# Editing a nanobody against a FeoA family protein

A phenylalanine sits on a helix of the target, right beside an arginine, so a binder meets a greasy ring and a positive charge side by side. The target is a FeoA family protein from Eubacteriales, and the binder is a 119-residue nanobody.

Target sequence: MTLDSVKRGQRVKILSIPDDMIRTQAIRFGIAEGAVVTCREIVPAGPVVISLHNQEIAIGRKLAKNIMVEAVVSSPEKALPDKIE

Starting nanobody: QVQLVESGGGLVQAGGSLRLSCAASGSISSIIEEGWYRQAPGKQRELVATIILKSIYIYADSVKGRFTISRDNAKNTVYLQMNSLKPEDTAVYYCRHELRPGRRNYDYWGQGTQVTVSS

This is the structural model for those sequences.
Amino acid sequence: MTLDSVKRGQRVKILSIPDDMIRTQAIRFGIAEGAVVTCREIVPAGPVVISLHNQEIAIGRKLAKNIMVEAVVSSPEKALPDKIE
Amino acid sequence: QVQLVESGGGLVQAGGSLRLSCAASGSISSIIEEGWYRQAPGKQRELVATIILKSIYIYADSVKGRFTISRDNAKNTVYLQMNSLKPEDTAVYYCRHELRPGRRNYDYWGQGTQVTVSS
């Protein structure tokens, strides 16, 4: 699946980043193939916000559509349990 | 061949706001990164907020929700809006640009602007 299709709180593993220059720069921030990230927010008609290594990263929807990911086996509903009231 | 000029720093009370500007002049092309780093006395320089390839906005967790990076394409200027400032935000703030106009990366830094947040 692609990064733009993930749900808030879901953990996903990065499979591929198609643009060579973006892939090279993303490595500096820990965003590489095999990295596990958490979806923090999906802005309607806007960016996908993920978290990794004490960073919050907003990725434009067009780029997010081209980043391949796979779900991590752990429960998505428990990925961010401390925000439920 | 690129010069970066920071402005907008200064002294502010905790809870206050500042807006930093980084005006870039010279041969600006093929921007890889444009953003803000800071260094407090006795500490290593750390990322605050940066824009990668005009597409990816990255914030340190310590500033998320309080700081916003933006750019004005027409002016070649990058801004850092800093709200809800805390004493731990006190540092010299540096503008950084990384360019790749050919096959080499060129890294440019401003001289820094002091931000001091009093309690």

Every structure here is computed, and every statement about binding is inferred from those structures, with nothing measured. Residues are numbered sequentially along each chain, without an antibody numbering scheme.

In the starting model, the nanobody's CDR2 loop covers the target's M21, I22, Q25 and F29, then pairs backbone to backbone with a target strand at E56 and A58. The binder's E33 and E98 form salt bridges with target R28. A script chooses each edit and applies it to the best design so far, called the template.

## 1. R96S

It would seem that R96S leaves predicted affinity far lower. The binder's R96, in CDR3, lies near target R28, so removing its charge might be expected to relieve repulsion. Yet the serine mutant cannot be placed reliably on the target. Perhaps the long side chain has a structural role that serine cannot fill.

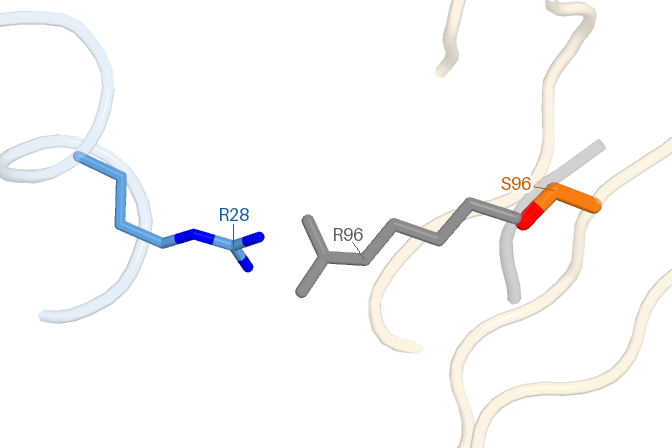
R96S near target R28, with the old side chain gray, the new one orange and the target blue. Throughout, dashed lines are the polar contacts of just the one model drawn; the text follows the consensus of the predictions, so the two can differ.

## 2. I52D

The I52D mutant is predicted to bind far less strongly than the template. In CDR2, I52 rests against the target's Q25 and F29; with aspartate, no dependable binding arrangement emerges. Burying a carboxylate against a phenyl ring probably costs it water and offers little in return.

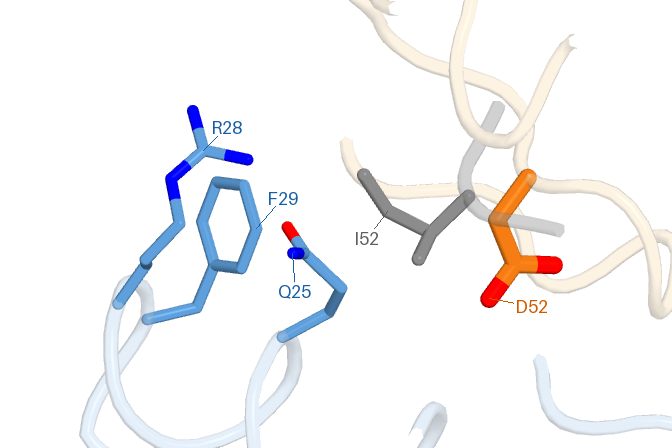
I52D, laid onto the earlier design's pose, with target Q25, R28 and F29.

## 3. R96Y

Once R96Y is in place, the binder is expected to hold the target about as before. Tyrosine makes no lasting target contact. The like-charge pairing with target R28 disappears, as does another between binder K64 and target R40. Since tyrosine is tolerated where serine is not, bulk may matter more here than charge. The template keeps R96.

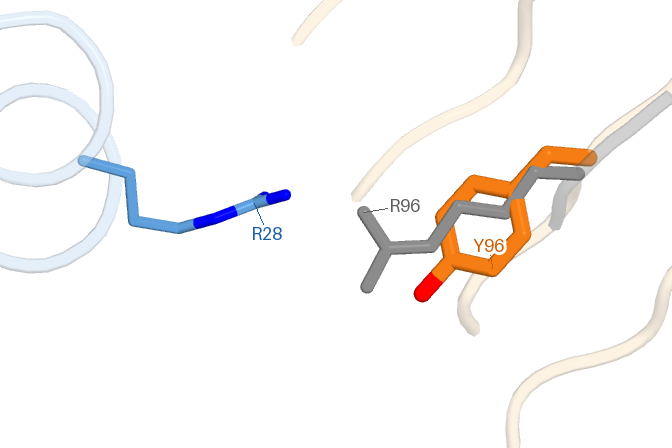
R96Y beside target R28.

## 4. I58V

Carrying I58V, the binder is predicted to be much like the template. Valine touches the same target residues as this CDR2 isoleucine: F29, Q55 and I57. It is one carbon smaller but also branches next to the backbone, which may preserve the fit. The edit is not kept.

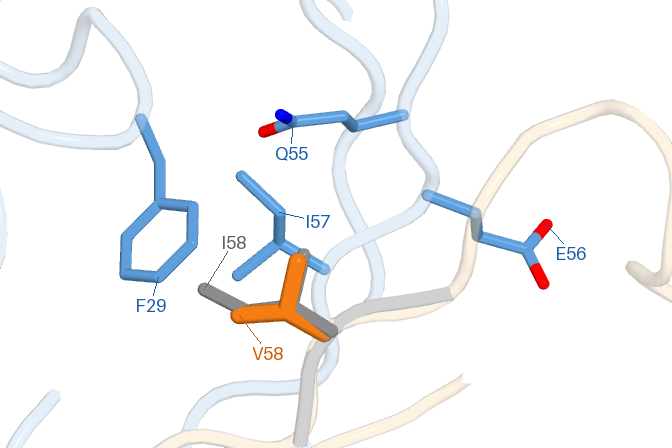
I58V with target F29, Q55, E56 and I57.

## 5. I58L

I58L appears to leave computed affinity far lower. Where isoleucine nestles against the target's F29, Q55 and I57, leucine yields no convincing complex. Isoleucine and valine branch at the beta carbon and favor an extended backbone, while leucine branches farther out. That difference in shape may matter in a segment paired with a target strand.

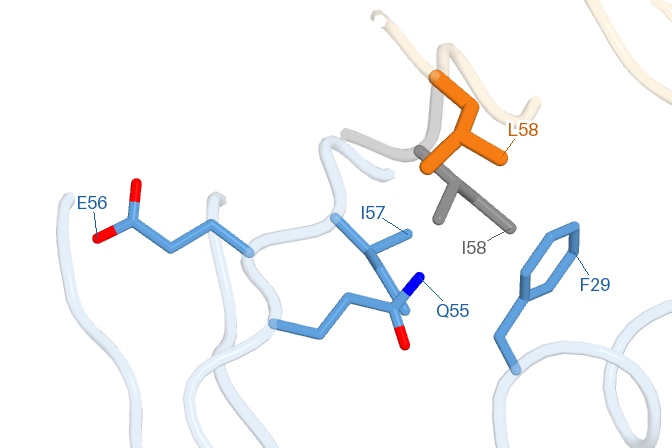
I58L with target F29, Q55, E56 and I57.

## 6. I32F

Modelled against the target, the I32F mutant binds far less strongly than the template. The CDR1 isoleucine lies against target M21 and Q25, and with phenylalanine the binder's placement becomes uncertain. A rigid ring may be too bulky for this spot on the helix.

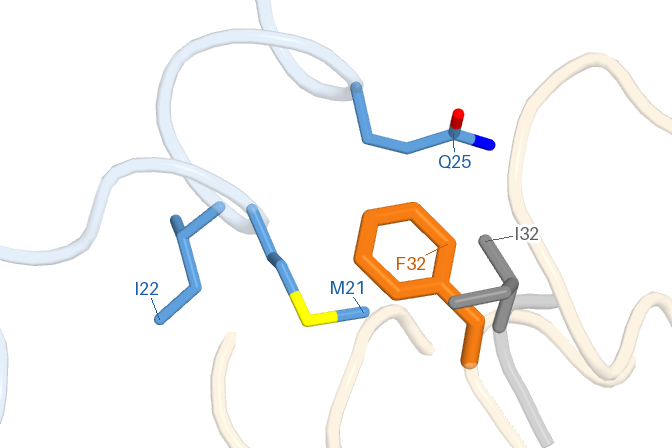
I32F near target M21, I22 and Q25.

## 7. Y59R

Once Y59R is made, the binder is predicted to grip the target far more tightly. This CDR2 tyrosine forms a backbone hydrogen bond with target E56. Arginine keeps that bond and adds a salt bridge to the same glutamate, the likely source of the gain. Binder K64 also ceases to lie near target R40, but that happens with R96Y and I58V too, without benefit. The Y59R mutant becomes the template.

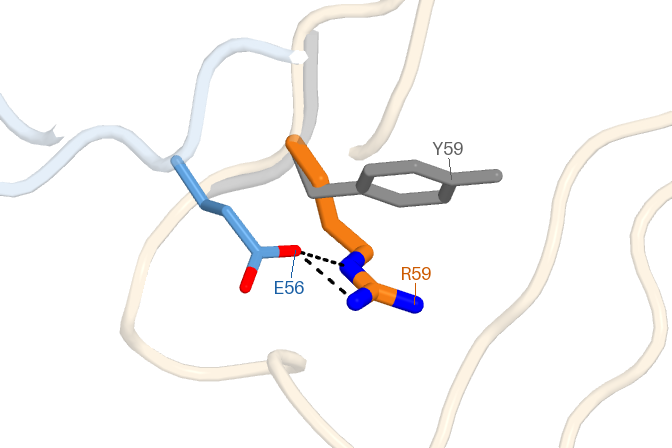
Y59R beside target E56.

## 8. Y57F

Carrying Y57F, the binder is expected to roughly match the template. This CDR2 position hydrogen bonds to target A58 through the backbone, so removing the side-chain hydroxyl leaves the bond intact. Binder K64 again lies near target R40, at no evident cost. The template keeps Y57.

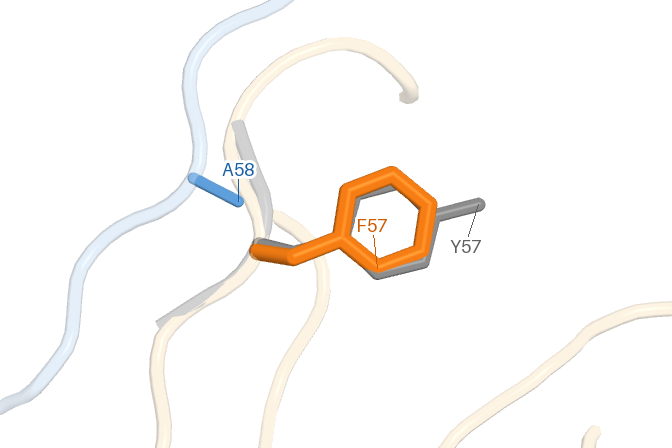
Y57F beside target A58.

## 9. L53Y

It would seem that L53Y leaves predicted affinity about where it was. In the current template, this CDR2 leucine covers target M21 and I22. Tyrosine covers both and reaches Q25, while binder I32 loses touch with target M21. The changes may offset each other, and leucine stays.

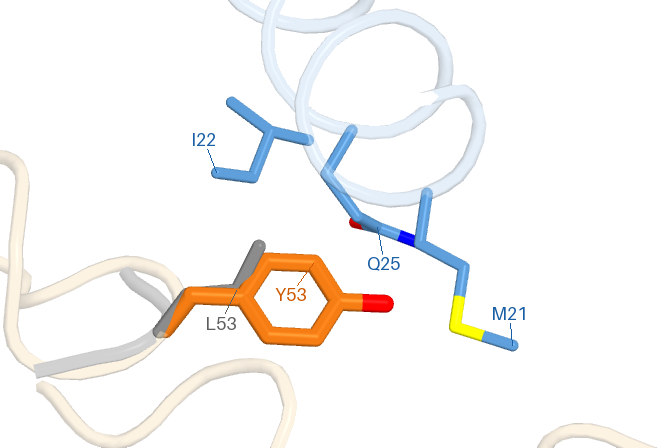
L53Y with target M21, I22 and Q25.

## 10. I52H

The I52H mutant is computed to bind less strongly than the template. Histidine still meets target F29 but trades packing against Q25 for a hydrogen bond to it. The binder's L47 and T50 both come away from F29, and its I58 from target Q55, although its L53, S55 and I56 gain contacts. A polar ring may disturb the nonpolar cover over F29 more than these additions can repay.

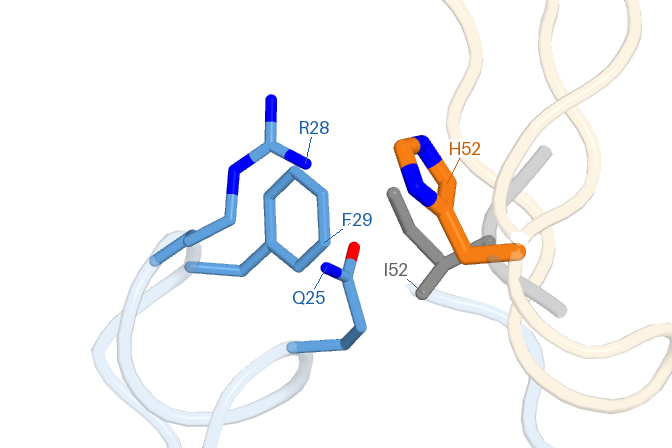
I52H with target Q25, R28 and F29.

## 11. E33Y

With E33Y in place, the binder is predicted to hold the target more loosely. The CDR1 glutamate forms a salt bridge with target R28. Tyrosine instead leans on R28 and F29 and hydrogen bonds to Q25, including its backbone. Meanwhile, binder I32 loses target M21, and binder I52 loses target Q25. The new contacts apparently do not make up for the lost charge pair and packing.

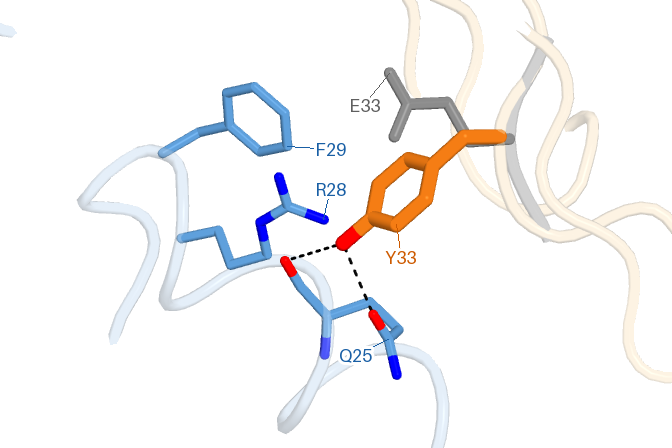
E33Y with target Q25, R28 and F29.

## 12. I52T

Carrying I52T, the nanobody is expected to be a far weaker binder than the template. Isoleucine's fit against target Q25 and F29 gives way to an unreliable model of the complex. Threonine retains beta branching but is smaller and polar. Together with aspartate and histidine, it suggests that this position needs nonpolar bulk.

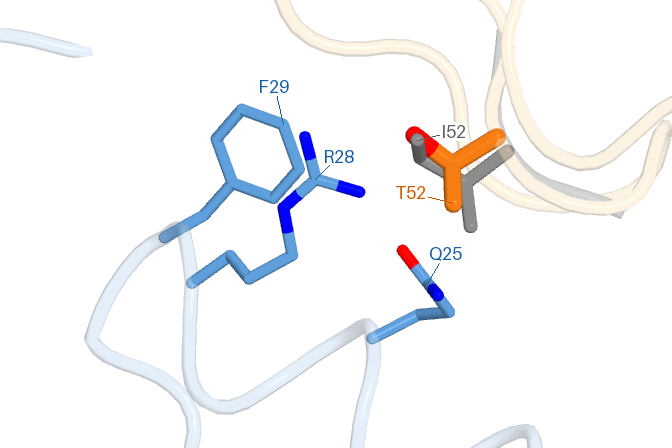
I52T with target Q25, R28 and F29.

## 13. R96D

R96D appears to leave modelled affinity lower. Reversing the charge near target R28 could in principle create a salt bridge, but aspartate finds no stable partner on the target. Binder I56 and I58 gain contacts with target I59 and I31, respectively, so the contacts do not explain the decline. As with serine, a short side chain may give too little structural support.

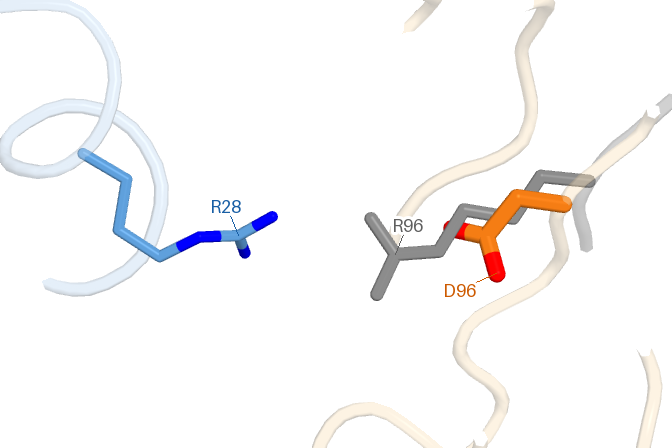
R96D beside target R28.

## 14. I58L on the Y59R template

Assessed with R59 present, the I58L mutant is again predicted to bind far less strongly than the template. Leucine retains target F29 and I57 but loses Q55. Despite some new packing elsewhere in CDR2, binder L47 and T50 leave target F29, and binder R59 loses its backbone hydrogen bond to target E56. This supports the idea that leucine's shape upsets the strand pairing.

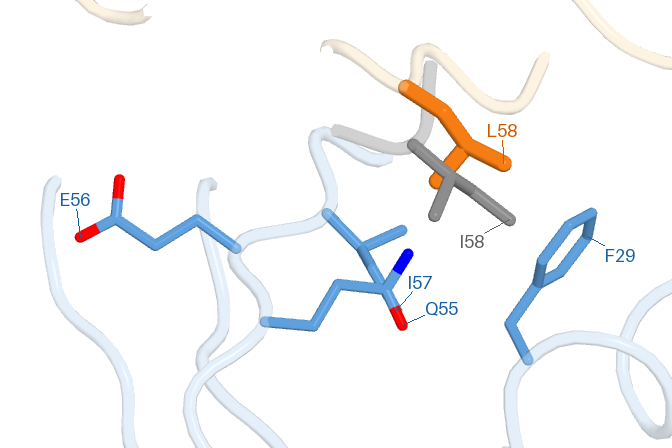
I58L with target F29, Q55, E56 and I57.

## 15. K54G

Once K54G is made, computed binding is much as before. Neither lysine nor glycine at this CDR2 position keeps a consistent hold on the target, which may explain the tolerance. Binder R100 gains a contact with target M21 without clear benefit, and the template keeps K54.

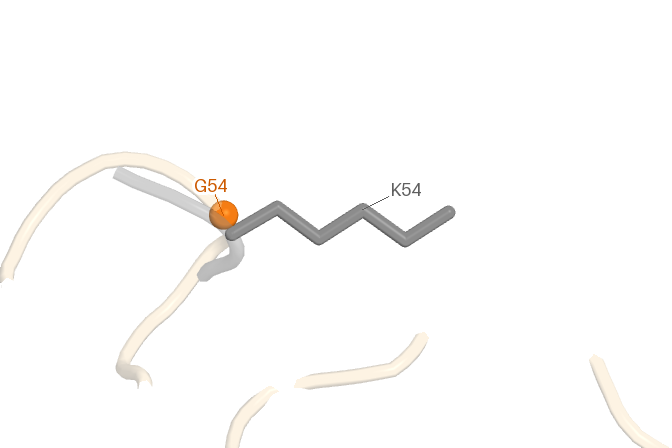
K54G, with no target residue close enough to be drawn.

## 16. I32L

Carrying I32L, the nanobody is predicted to be a stronger binder than the template. Isoleucine touches target M21 and Q25, whereas leucine touches only Q25, so the contacts alone do not explain the gain. Leucine may sit more comfortably against the helix while avoiding the bulk of phenylalanine. The edit is kept, making the template I32L+Y59R.

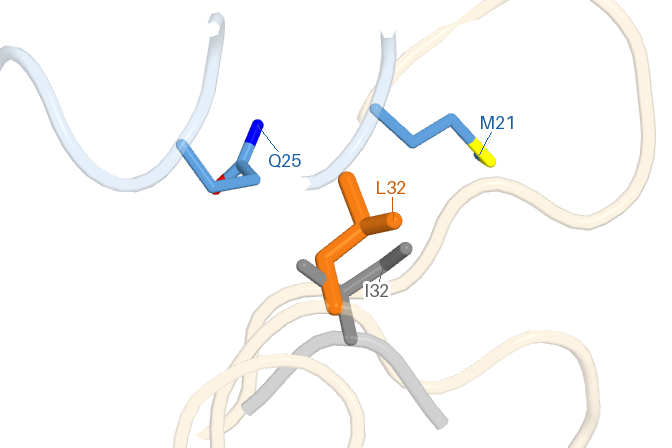
I32L with target M21 and Q25.

## 17. R59Y

It would seem that the reversion R59Y leaves predicted affinity lower. Tyrosine preserves the backbone hydrogen bond with target E56 but gives up arginine's salt bridge and packing there. Binder L32 picks up target M21, evidently too little to compensate. This again points to the charge pair, and R59 stays.

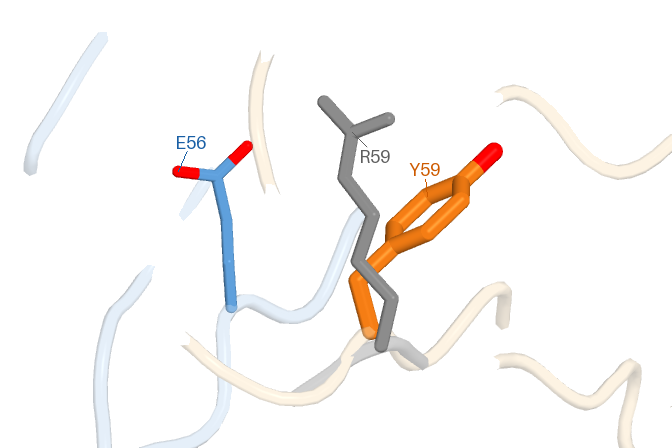
R59Y beside target E56.

## 18. I52L

The I52L mutant is expected to bind about as strongly as the template. Leucine stays against target F29 and exchanges Q25 for A26. Unlike the polar replacements, it preserves a sizeable hydrocarbon surface, which seems to matter more here than exact branching. The template keeps I52.

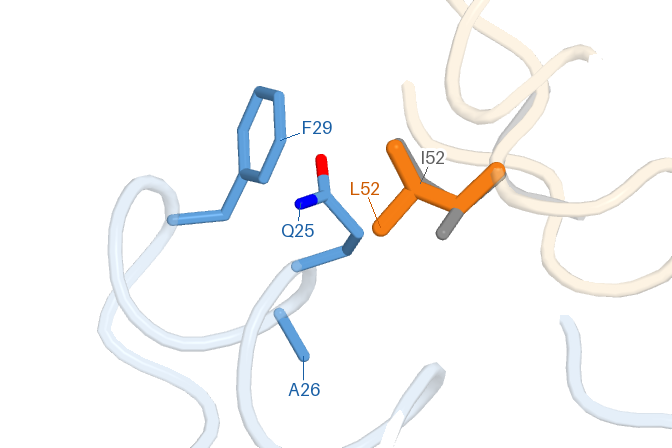
I52L with target Q25, A26 and F29.

## The final design

The best design is I32L+Y59R, which is predicted to bind far more strongly than the starting nanobody and has a confidently modelled interface.

Final sequence: QVQLVESGGGLVQAGGSLRLSCAASGSISSILEEGWYRQAPGKQRELVATIILKSIYIRADSVKGRFTISRDNAKNTVYLQMNSLKPEDTAVYYCRHELRPGRRNYDYWGQGTQVTVSS

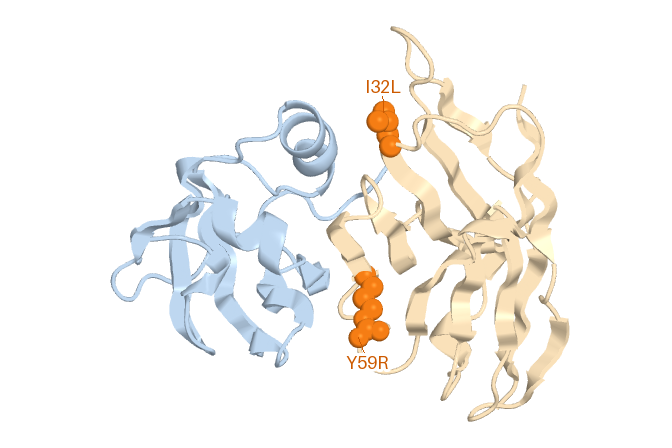
The whole final complex, with the target pale blue, the binder pale orange and the side chains changed by I32L+Y59R as orange spheres.

## What this target wants from a binder

The predictions favor a largely nonpolar cover over target F29, supplied by binder L47, T50, I52 and I58. Position 52 accepts isoleucine or leucine, while the polar and charged replacements all fare worse. Position 58 is particular about shape, accepting beta-branched isoleucine or valine but not leucine.

Along the target's strand and adjoining loop, the models favor backbone hydrogen bonds from binder positions 57, 59 and 61 to target A58, E56 and N54. Arginine is preferred at 59, where it adds a salt bridge to target E56. Against the helix, they favor leucine at binder position 32, beside target Q25, and glutamate at 33, paired with target R28. The aromatic replacements tried at 32 and 33 lower predicted affinity.

The binder has room for tyrosine at 53, glycine at 54 or phenylalanine at 57. At 96, the predictions favor keeping a large side chain, arginine or tyrosine, and avoiding serine or aspartate, however tempting the nearby charge of target R28 makes them look.